# Fitting an antibody to a bacterial DUF5615 protein

An asparagine in a loop between strands sits at the heart of this binding site, surrounded by residues from both antibody chains. It belongs to the target, a bacterial DUF5615 domain-containing protein. All structures and binding outcomes here are computed predictions, not measurements.

Target sequence: MKFLIDVNASRSLGNWLVNKGYDIAYVSDVNPQMKDETILEWAIREQRVIVTTDNDFEQMIWQQQKSHCGILRLENLPRRERELLLEDVLQYHTQDLLEGKIVIALRNKFRVRNRFD

Starting antibody Fv: VH: EVQLVQSGAEVKKPGASVKVSCKASGYIDDEDYMHWVRQAPGQGLEWIGGIRPAFGLTKYRQKFQGRVTMTADTSTSTVYMELSSLRSEDTAVYYCARPFYDDDDDGDPRTFYVWGQGTLVTVSS VL: DVQVTQSPSSLSASVGDRVTITCRSSQSNEDDDVSYDISWYLHKPGKAPQLLIYENSNRASGVPDRFSGSGSGTDFTLTISSLQPEDFATYYCMQDGFFRWTFGQGTKVEIK

This is the structural model for those sequences.
Amino acid sequence: MKFLIDVNASRSLGNWLVNKGYDIAYVSDVNPQMKDETILEWAIREQRVIVTTDNDFEQMIWQQQKSHCGILRLENLPRRERELLLEDVLQYHTQDLLEGKIVIALRNKFRVRNRFD
Amino acid sequence: EVQLVQSGAEVKKPGASVKVSCKASGYIDDEDYMHWVRQAPGQGLEWIGGIRPAFGLTKYRQKFQGRVTMTADTSTSTVYMELSSLRSEDTAVYYCARPFYDDDDDGDPRTFYVWGQGTLVTVSS
Amino acid sequence: DVQVTQSPSSLSASVGDRVTITCRSSQSNEDDDVSYDISWYLHKPGKAPQLLIYENSNRASGVPDRFSGSGSGTDFTLTISSLQPEDFATYYCMQDGFFRWTFGQGTKVEIK
């Protein structure tokens, strides 16, 4: 599974995923001011799950009915807690992400939304 | 609105186990954590652990690791906390608690917004 | 583990007084600058705790506006602008972390 790390999802999270053997691309390495539309087009072209901490991609997809290859939104927690939360995502929600669903992972809850919801 | 109703007071001997239940009167989202917090006499509040019912995913404070087991029965909207190898310092009021989100996924995460009434567990010889 | 320290441990006050309770959390040595959130609870004997403030400064539903929270980083305060008879209780801050939910030791507010 391939990920595209949004600027607001800290670089340390992407590095943690690299250490687990995942294929990671960083928006910040190309253009830290890249527009969300361009990020989404990149993710589709390379079949990457977008990792982000805000809901801008969800709003854009809903309002503009755009395609995507999966979105993981993580609550912006301190580093250790983000890694623990992401371990739970990978253990219990990897199949949801592979199916192109939207997974919202918060400290006290998860939400899984269908690809086009 | 959700109310959390706990099982009644328990008296146990050292070395025994206790199992406390917490039943929601309304819908429980299986992906939300349910938490347990205790207060021993003359002491402050202490978080014990939590459970996400959808997967039986449990997280425990390190102090309780190995002595506490949390389970859920989603068909009855009930979570359980079992504490084993009881000691006199485990005498406390045990509360279940849960978060509340007013809005969709972007709501305000109100940690420990809803509380059960508490269950007194007394450990004495 | 994270430690959360409240000050003072107790105080005596009169109705109408302005009361300030402080909360300090230990910081992790993580590289990111993301701070923990603090929530505040009121607890009376024989009753369940009641959430007052979440995410440092947000008042929970139904909590009177005399209660306010402030602070960031490691240092946080709860302020009661004009103490009322029903406010005599023990107050707890809690660090709202993922599997690091840690209460302070409490601050007992007593009538003078």

Binder residues are marked HC (heavy chain) or LC (light chain), and unmarked residues are the target's. Numbering is sequential along each chain. The central asparagine is Asn108, and the site also offers basic residues (Arg73, Lys109, Arg111, Arg113), acidic ones (Glu81, Asp88) and aromatic ones (Tyr92, Phe110). Each step tests a replacement against the incumbent, the best design so far, and is carried forward only if it does better.

## LC tyrosine 36 to phenylalanine

LC Tyr36, in CDR-L1, rests against Pro78 and Glu81 and hydrogen-bonds to the latter. Can its ring do the job without the hydroxyl?

Predicted affinity falls sharply, and no reliable pose emerges. Phenylalanine cannot donate a hydrogen bond, which probably leaves the Glu81 carboxylate covered but less well satisfied.

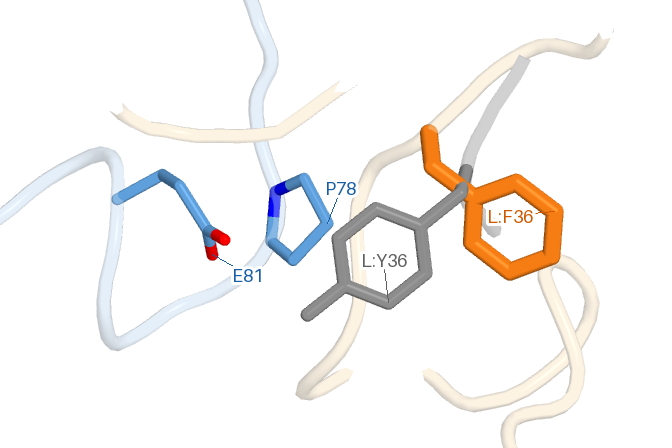
LC tyrosine 36 (gray) to phenylalanine (orange), overlaid on the earlier pose, with target Pro78 and Glu81 in blue. Dashes in these pictures mark polar contacts in a single prediction; the discussion ignores those that don't recur across predictions.

## HC phenylalanine 55 to tryptophan

HC Phe55, in CDR-H2, lies against Tyr92 and His93. What does a larger ring do here?

The variant underperforms in silico and cannot be placed with confidence. The indole may be too bulky for this helical surface.

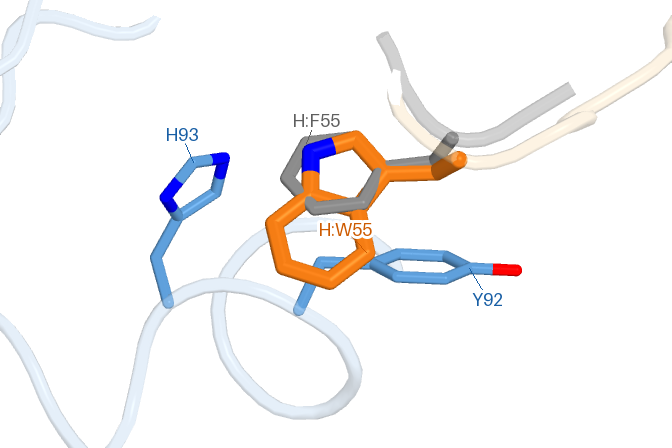
HC phenylalanine 55 to tryptophan, beside target Tyr92 and His93.

## HC lysine 59 to isoleucine

HC Lys59, also in CDR-H2, forms a salt bridge with Asp88. Can a branched hydrocarbon take its place?

The modelled interface deteriorates greatly, leaving the pose uncertain. Isoleucine is shorter and uncharged, so Asp88 presumably loses its partner.

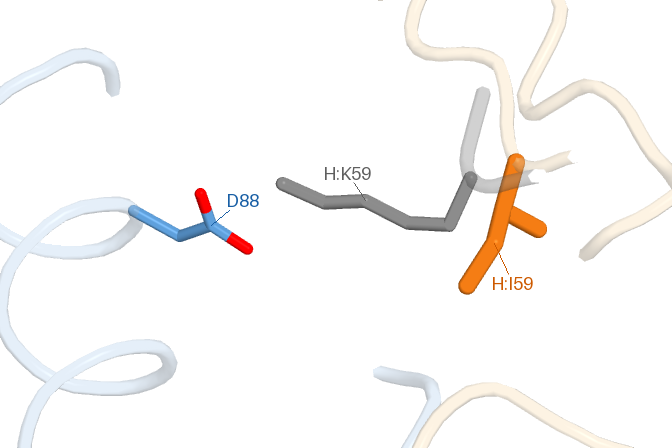
HC lysine 59 to isoleucine, with target Asp88.

## LC glutamate 30 to glutamine

LC Glu30, in CDR-L1, leans on Arg80. What happens if its shape stays and its charge goes?

Predicted affinity falls steeply, with no dependable pose. Although the glutamate makes no salt bridge, its attraction to nearby arginines may matter.

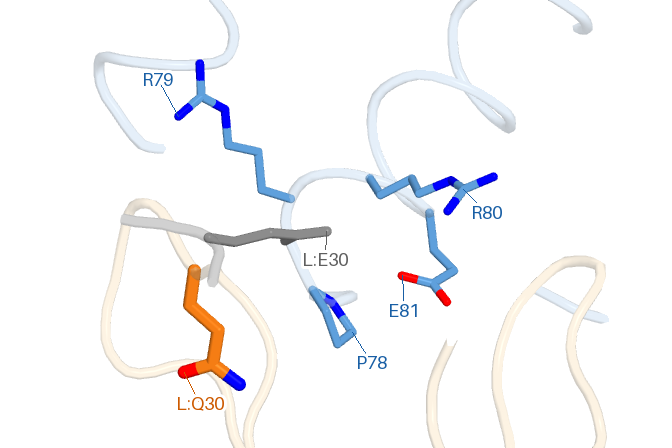
LC glutamate 30 to glutamine, overlaid on the earlier pose near target Arg79 and Arg80.

## HC aspartate 104 to glutamine

HC Asp104, in the acidic stretch of CDR-H3, only grazes Arg113. Is such a position free to take a neutral amide?

This variant underperforms in silico, and its placement is unresolved. So faint a contact hardly explains the result, though loop shape could contribute.

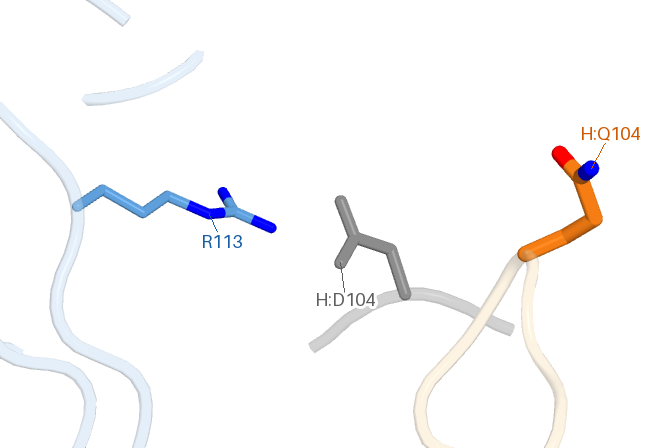
HC aspartate 104 to glutamine, overlaid on the earlier pose with target Arg113.

## LC arginine 100 to phenylalanine

LC Arg100, in CDR-L3, makes a salt bridge with Glu81 but sits near the like charge of Arg80. How does a neutral ring shift that balance?

The modelled interface deteriorates severely, and no trustworthy pose remains. The salt bridge seems to be worth more than relief from repulsion.

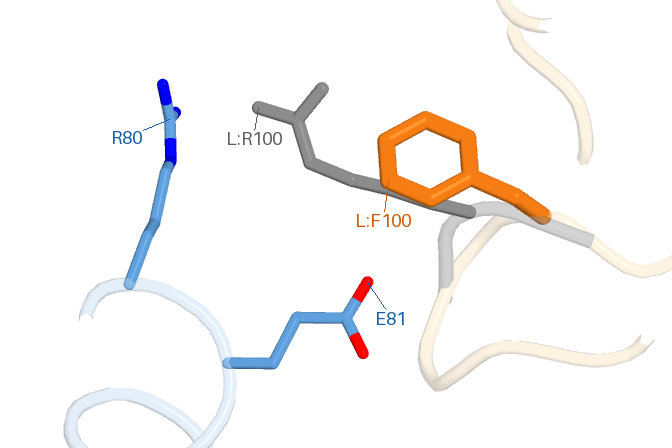
LC arginine 100 to phenylalanine, with target Arg80 and Glu81.

## LC arginine 100 to valine

Does a small side chain fare differently in place of LC Arg100, beside Arg80 and Glu81?

Predicted affinity again falls far, without a settled pose. Large and small hydrophobic residues share the outcome, which points to lost charge more than size.

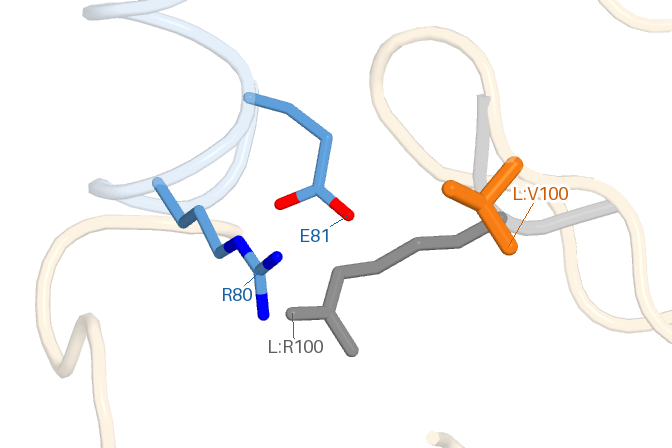
LC arginine 100 to valine, overlaid on the earlier pose with target Arg80 and Glu81.

## LC glutamate 30 to valine

Can compact, nonpolar valine supply the contact that LC Glu30 makes with Arg80?

It underperforms badly in silico, and its contacts cannot be read reliably. Together with the glutamine result, this suggests a preference for negative charge here.

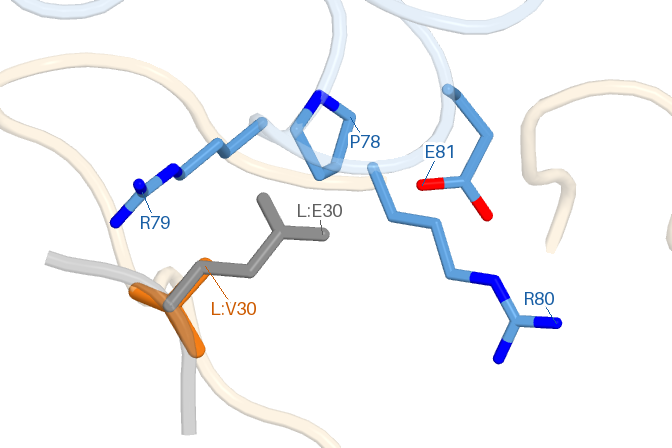
LC glutamate 30 to valine, overlaid on the earlier pose near target Arg79 and Arg80.

## HC aspartate 105 to proline

HC Asp105, in CDR-H3, presses against Arg111 and forms salt bridges with it and Arg113. What does a more rigid backbone bring?

Predicted affinity falls, and the pose is doubtful. Proline removes the carboxylate and restricts the loop, and either could be responsible.

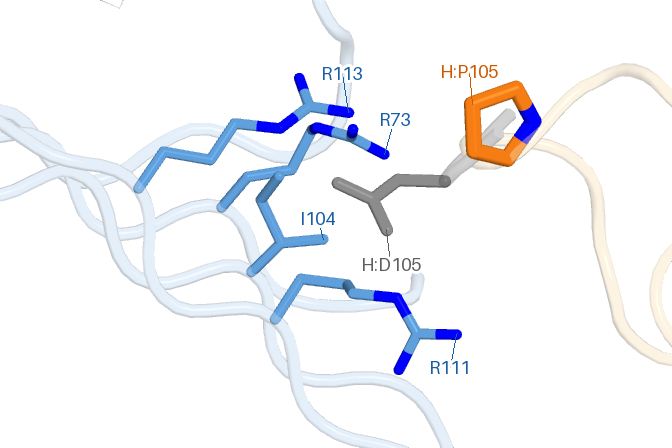
HC aspartate 105 to proline, overlaid on the earlier pose near target Arg111 and Arg113.

## HC aspartate 105 to glutamate

Glutamate keeps the charge that HC Asp105 presents to Arg111 and Arg113. Does an extra methylene matter?

The modelled interface deteriorates markedly, with no convincing placement. Charge alone appears insufficient, and aspartate's short reach probably counts too.

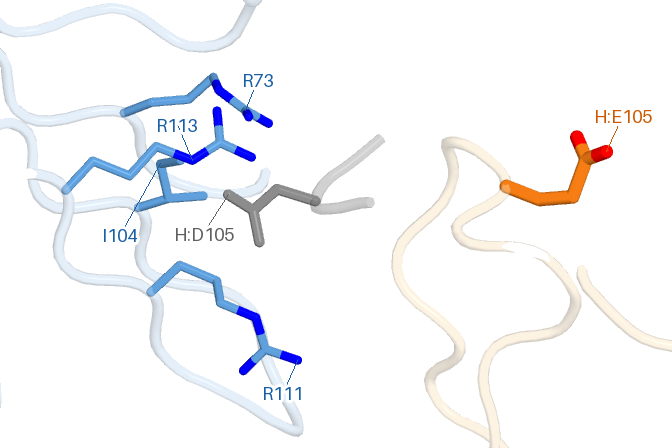
HC aspartate 105 to glutamate, overlaid on the earlier pose near target Arg111 and Arg113.

## HC aspartate 106 to glutamine

Next along CDR-H3, HC Asp106 forms a salt bridge with Arg73. What follows from making it longer and neutral?

Predicted affinity rises greatly, and this variant becomes the incumbent. HC Gln106 trades the bridge for a hydrogen bond to Asn55. Elsewhere, HC Asp29 and HC Asp105 gain salt bridges with Lys109, and LC Asp32 meets Pro78. Thinning a crowded run of aspartates at this spot may let the loop settle more favorably.

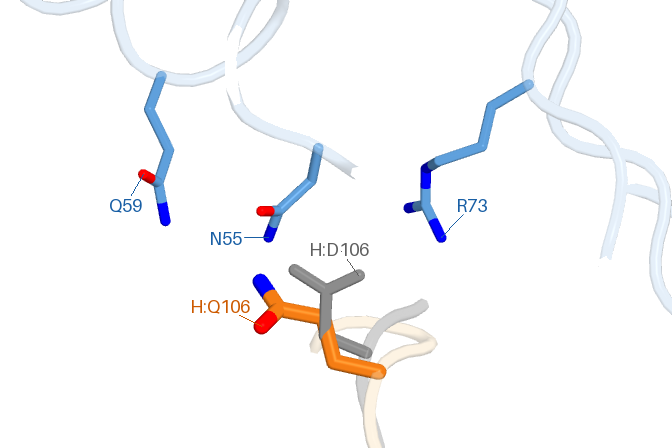
HC aspartate 106 to glutamine, with target Asn55, Gln59 and Arg73.

## HC arginine 52 to leucine

In the new incumbent, HC Arg52 of CDR-H2 touches Phe110 and hydrogen-bonds to His93. How does a purely nonpolar side chain compare?

The modelled interface improves, so the incumbent now carries HC Leu52 alongside HC Gln106. Leucine keeps the Phe110 contact, while HC Glu31 takes over bonding to His93. LC Tyr36 gains contact with Arg107 and LC Phe98 with Leu77, although losses include the bridge from HC Asp29 to Lys109. Leucine plausibly covers the aromatic ring without the cost of partly burying a charge.

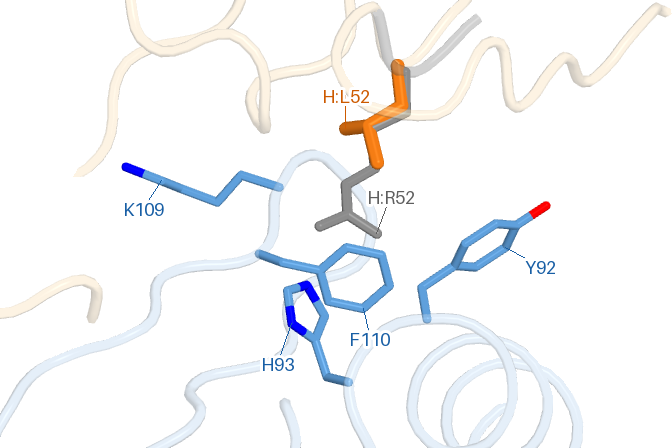
HC arginine 52 to leucine, near target His93 and Phe110.

## LC glycine 97 to arginine

LC Gly97, in CDR-L3, hydrogen-bonds through its backbone to Arg107. What does a long, positive side chain do here?

The variant underperforms heavily in silico. LC Arg97 forms a salt bridge with Glu81, but the backbone bond disappears, as do the contacts of LC Tyr36 with Arg107 and LC Phe98 with Leu77. Glycine probably permits a close fit that arginine disturbs.

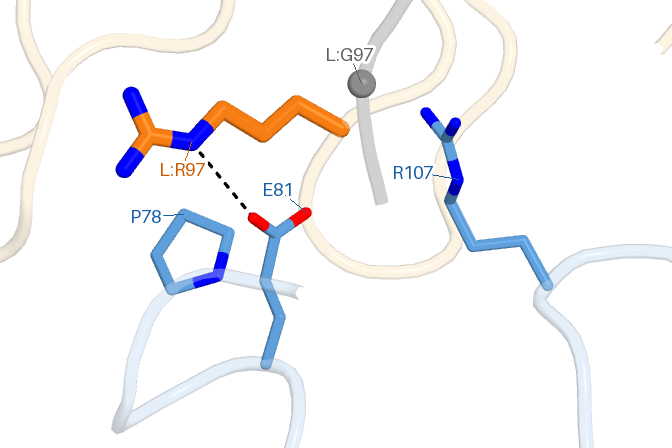
LC glycine 97 to arginine, with target Pro78, Glu81 and Arg107.

## HC leucine 57 to methionine

HC Leu57, in CDR-H2, sits against Tyr92. How does a longer, more flexible hydrophobic residue fare?

Predicted affinity falls a long way. Methionine reaches Asp88 and Phe110 as well as Tyr92, yet HC Phe55 loses Tyr92 and HC Glu31 loses its bond to His93. The extra reach seems to come at its neighbors' expense.

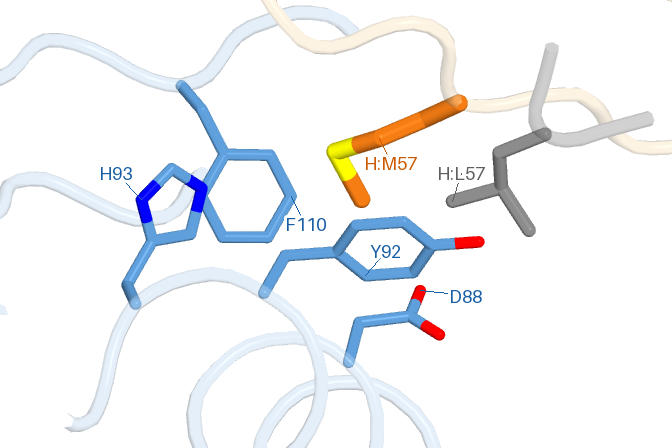
HC leucine 57 to methionine, with target Asp88, Tyr92, His93 and Phe110.

## HC tyrosine 33 to phenylalanine

HC Tyr33, in CDR-H1, lies against Asn108, and their backbones share a hydrogen bond. Does its hydroxyl matter?

The variant underperforms by a wide margin in silico. Phenylalanine keeps the same interactions, so the contacts do not explain the result.

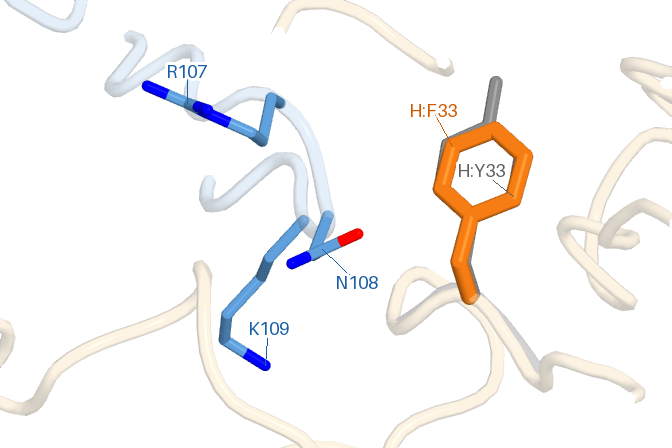
HC tyrosine 33 to phenylalanine, with target Arg107, Asn108 and Lys109.

## HC proline 99 to asparagine

HC Pro99, early in CDR-H3, also touches Asn108. What changes with a polar, less constrained residue?

Predicted affinity holds about level, and the incumbent keeps proline. HC Asn99 still touches Asn108. Salt bridges appear from HC Arg110 to Glu75 and from LC Asp37 to Arg107, while hydrogen bonds from HC Thr111 to Asn108 and from HC Asp105 to Arg73 vanish. Gains and losses may cancel.

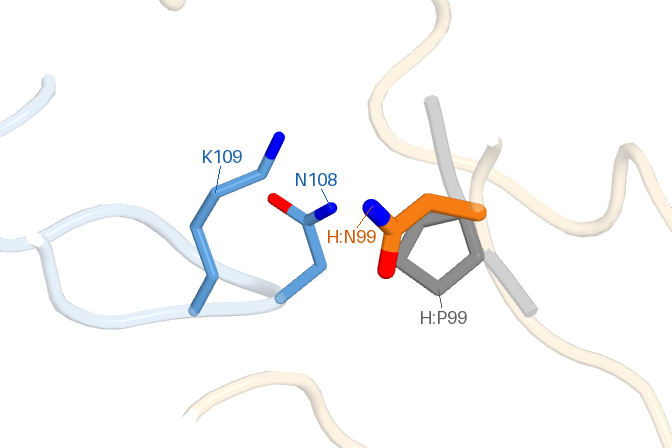
HC proline 99 to asparagine, with target Asn108 and Lys109.

## HC leucine 57 to arginine

HC Leu57 contacts Tyr92, with acidic Asp88 nearby. What does a positive charge do there?

The modelled interface deteriorates. HC Arg57 keeps the Tyr92 contact and pairs with Asp88, but HC Lys59 loses its own bridge to that residue, and HC Asp105 loses its bridge to Lys109. The new pairing apparently just displaces an existing one. As with methionine, a longer side chain seems to unsettle its neighbors.

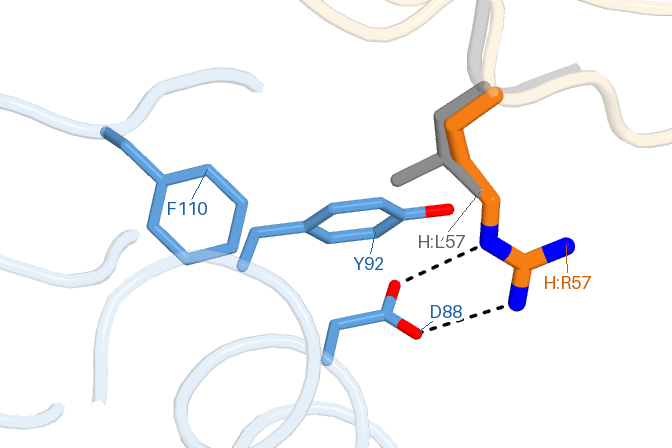
HC leucine 57 to arginine, with target Asp88, Tyr92 and Phe110.

## The resulting design

The best design combines HC aspartate 106 to glutamine with HC arginine 52 to leucine. It far outperforms the start in silico, and its interface is predicted with confidence.

Final sequence: VH: EVQLVQSGAEVKKPGASVKVSCKASGYIDDEDYMHWVRQAPGQGLEWIGGILPAFGLTKYRQKFQGRVTMTADTSTSTVYMELSSLRSEDTAVYYCARPFYDDDDQGDPRTFYVWGQGTLVTVSS VL: DVQVTQSPSSLSASVGDRVTITCRSSQSNEDDDVSYDISWYLHKPGKAPQLLIYENSNRASGVPDRFSGSGSGTDFTLTISSLQPEDFATYYCMQDGFFRWTFGQGTKVEIK

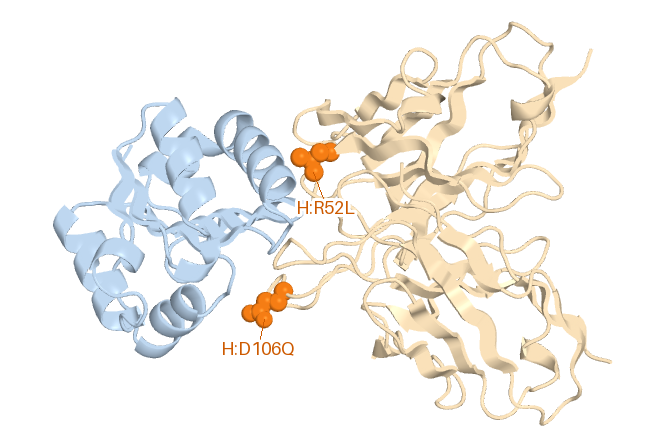
The final complex, with the target pale blue, the binder pale orange, and the changed side chains HC Leu52 and HC Gln106 as orange spheres.

## What this target wants from a binder

The predictions favor enclosing Asn108 with HC Tyr33, HC Tyr101 and LC Trp101, with hydrogen bonds from HC His35 and HC Thr111. HC position 33 prefers tyrosine to phenylalanine, whereas HC position 99 accepts proline or asparagine.

Facing the basic strands, they favor aspartate at HC positions 104 and 105 but neutral glutamine at 106. The aromatic patch suits the hydrophobic set of HC Leu52, HC Phe55 and HC Leu57, with HC Lys59 pairing with Asp88 alongside.

On the light chain, LC Tyr36 and LC Phe98 cover the surface around Leu77, Glu81 and Arg107, and LC Gly97 offers its backbone to Arg107. The hydroxyl of LC Tyr36, acidic LC Glu30 and basic LC Arg100 also look worth keeping, though they are tested only in the starting design and the interactions proposed to explain them are absent from the final model.

The predictions disfavor lengthening side chains that already fit, and hydrophobic replacements at HC Lys59, LC Glu30 or LC Arg100. They also reward no salt bridge automatically, so each new contact should be weighed against what its neighbors lose.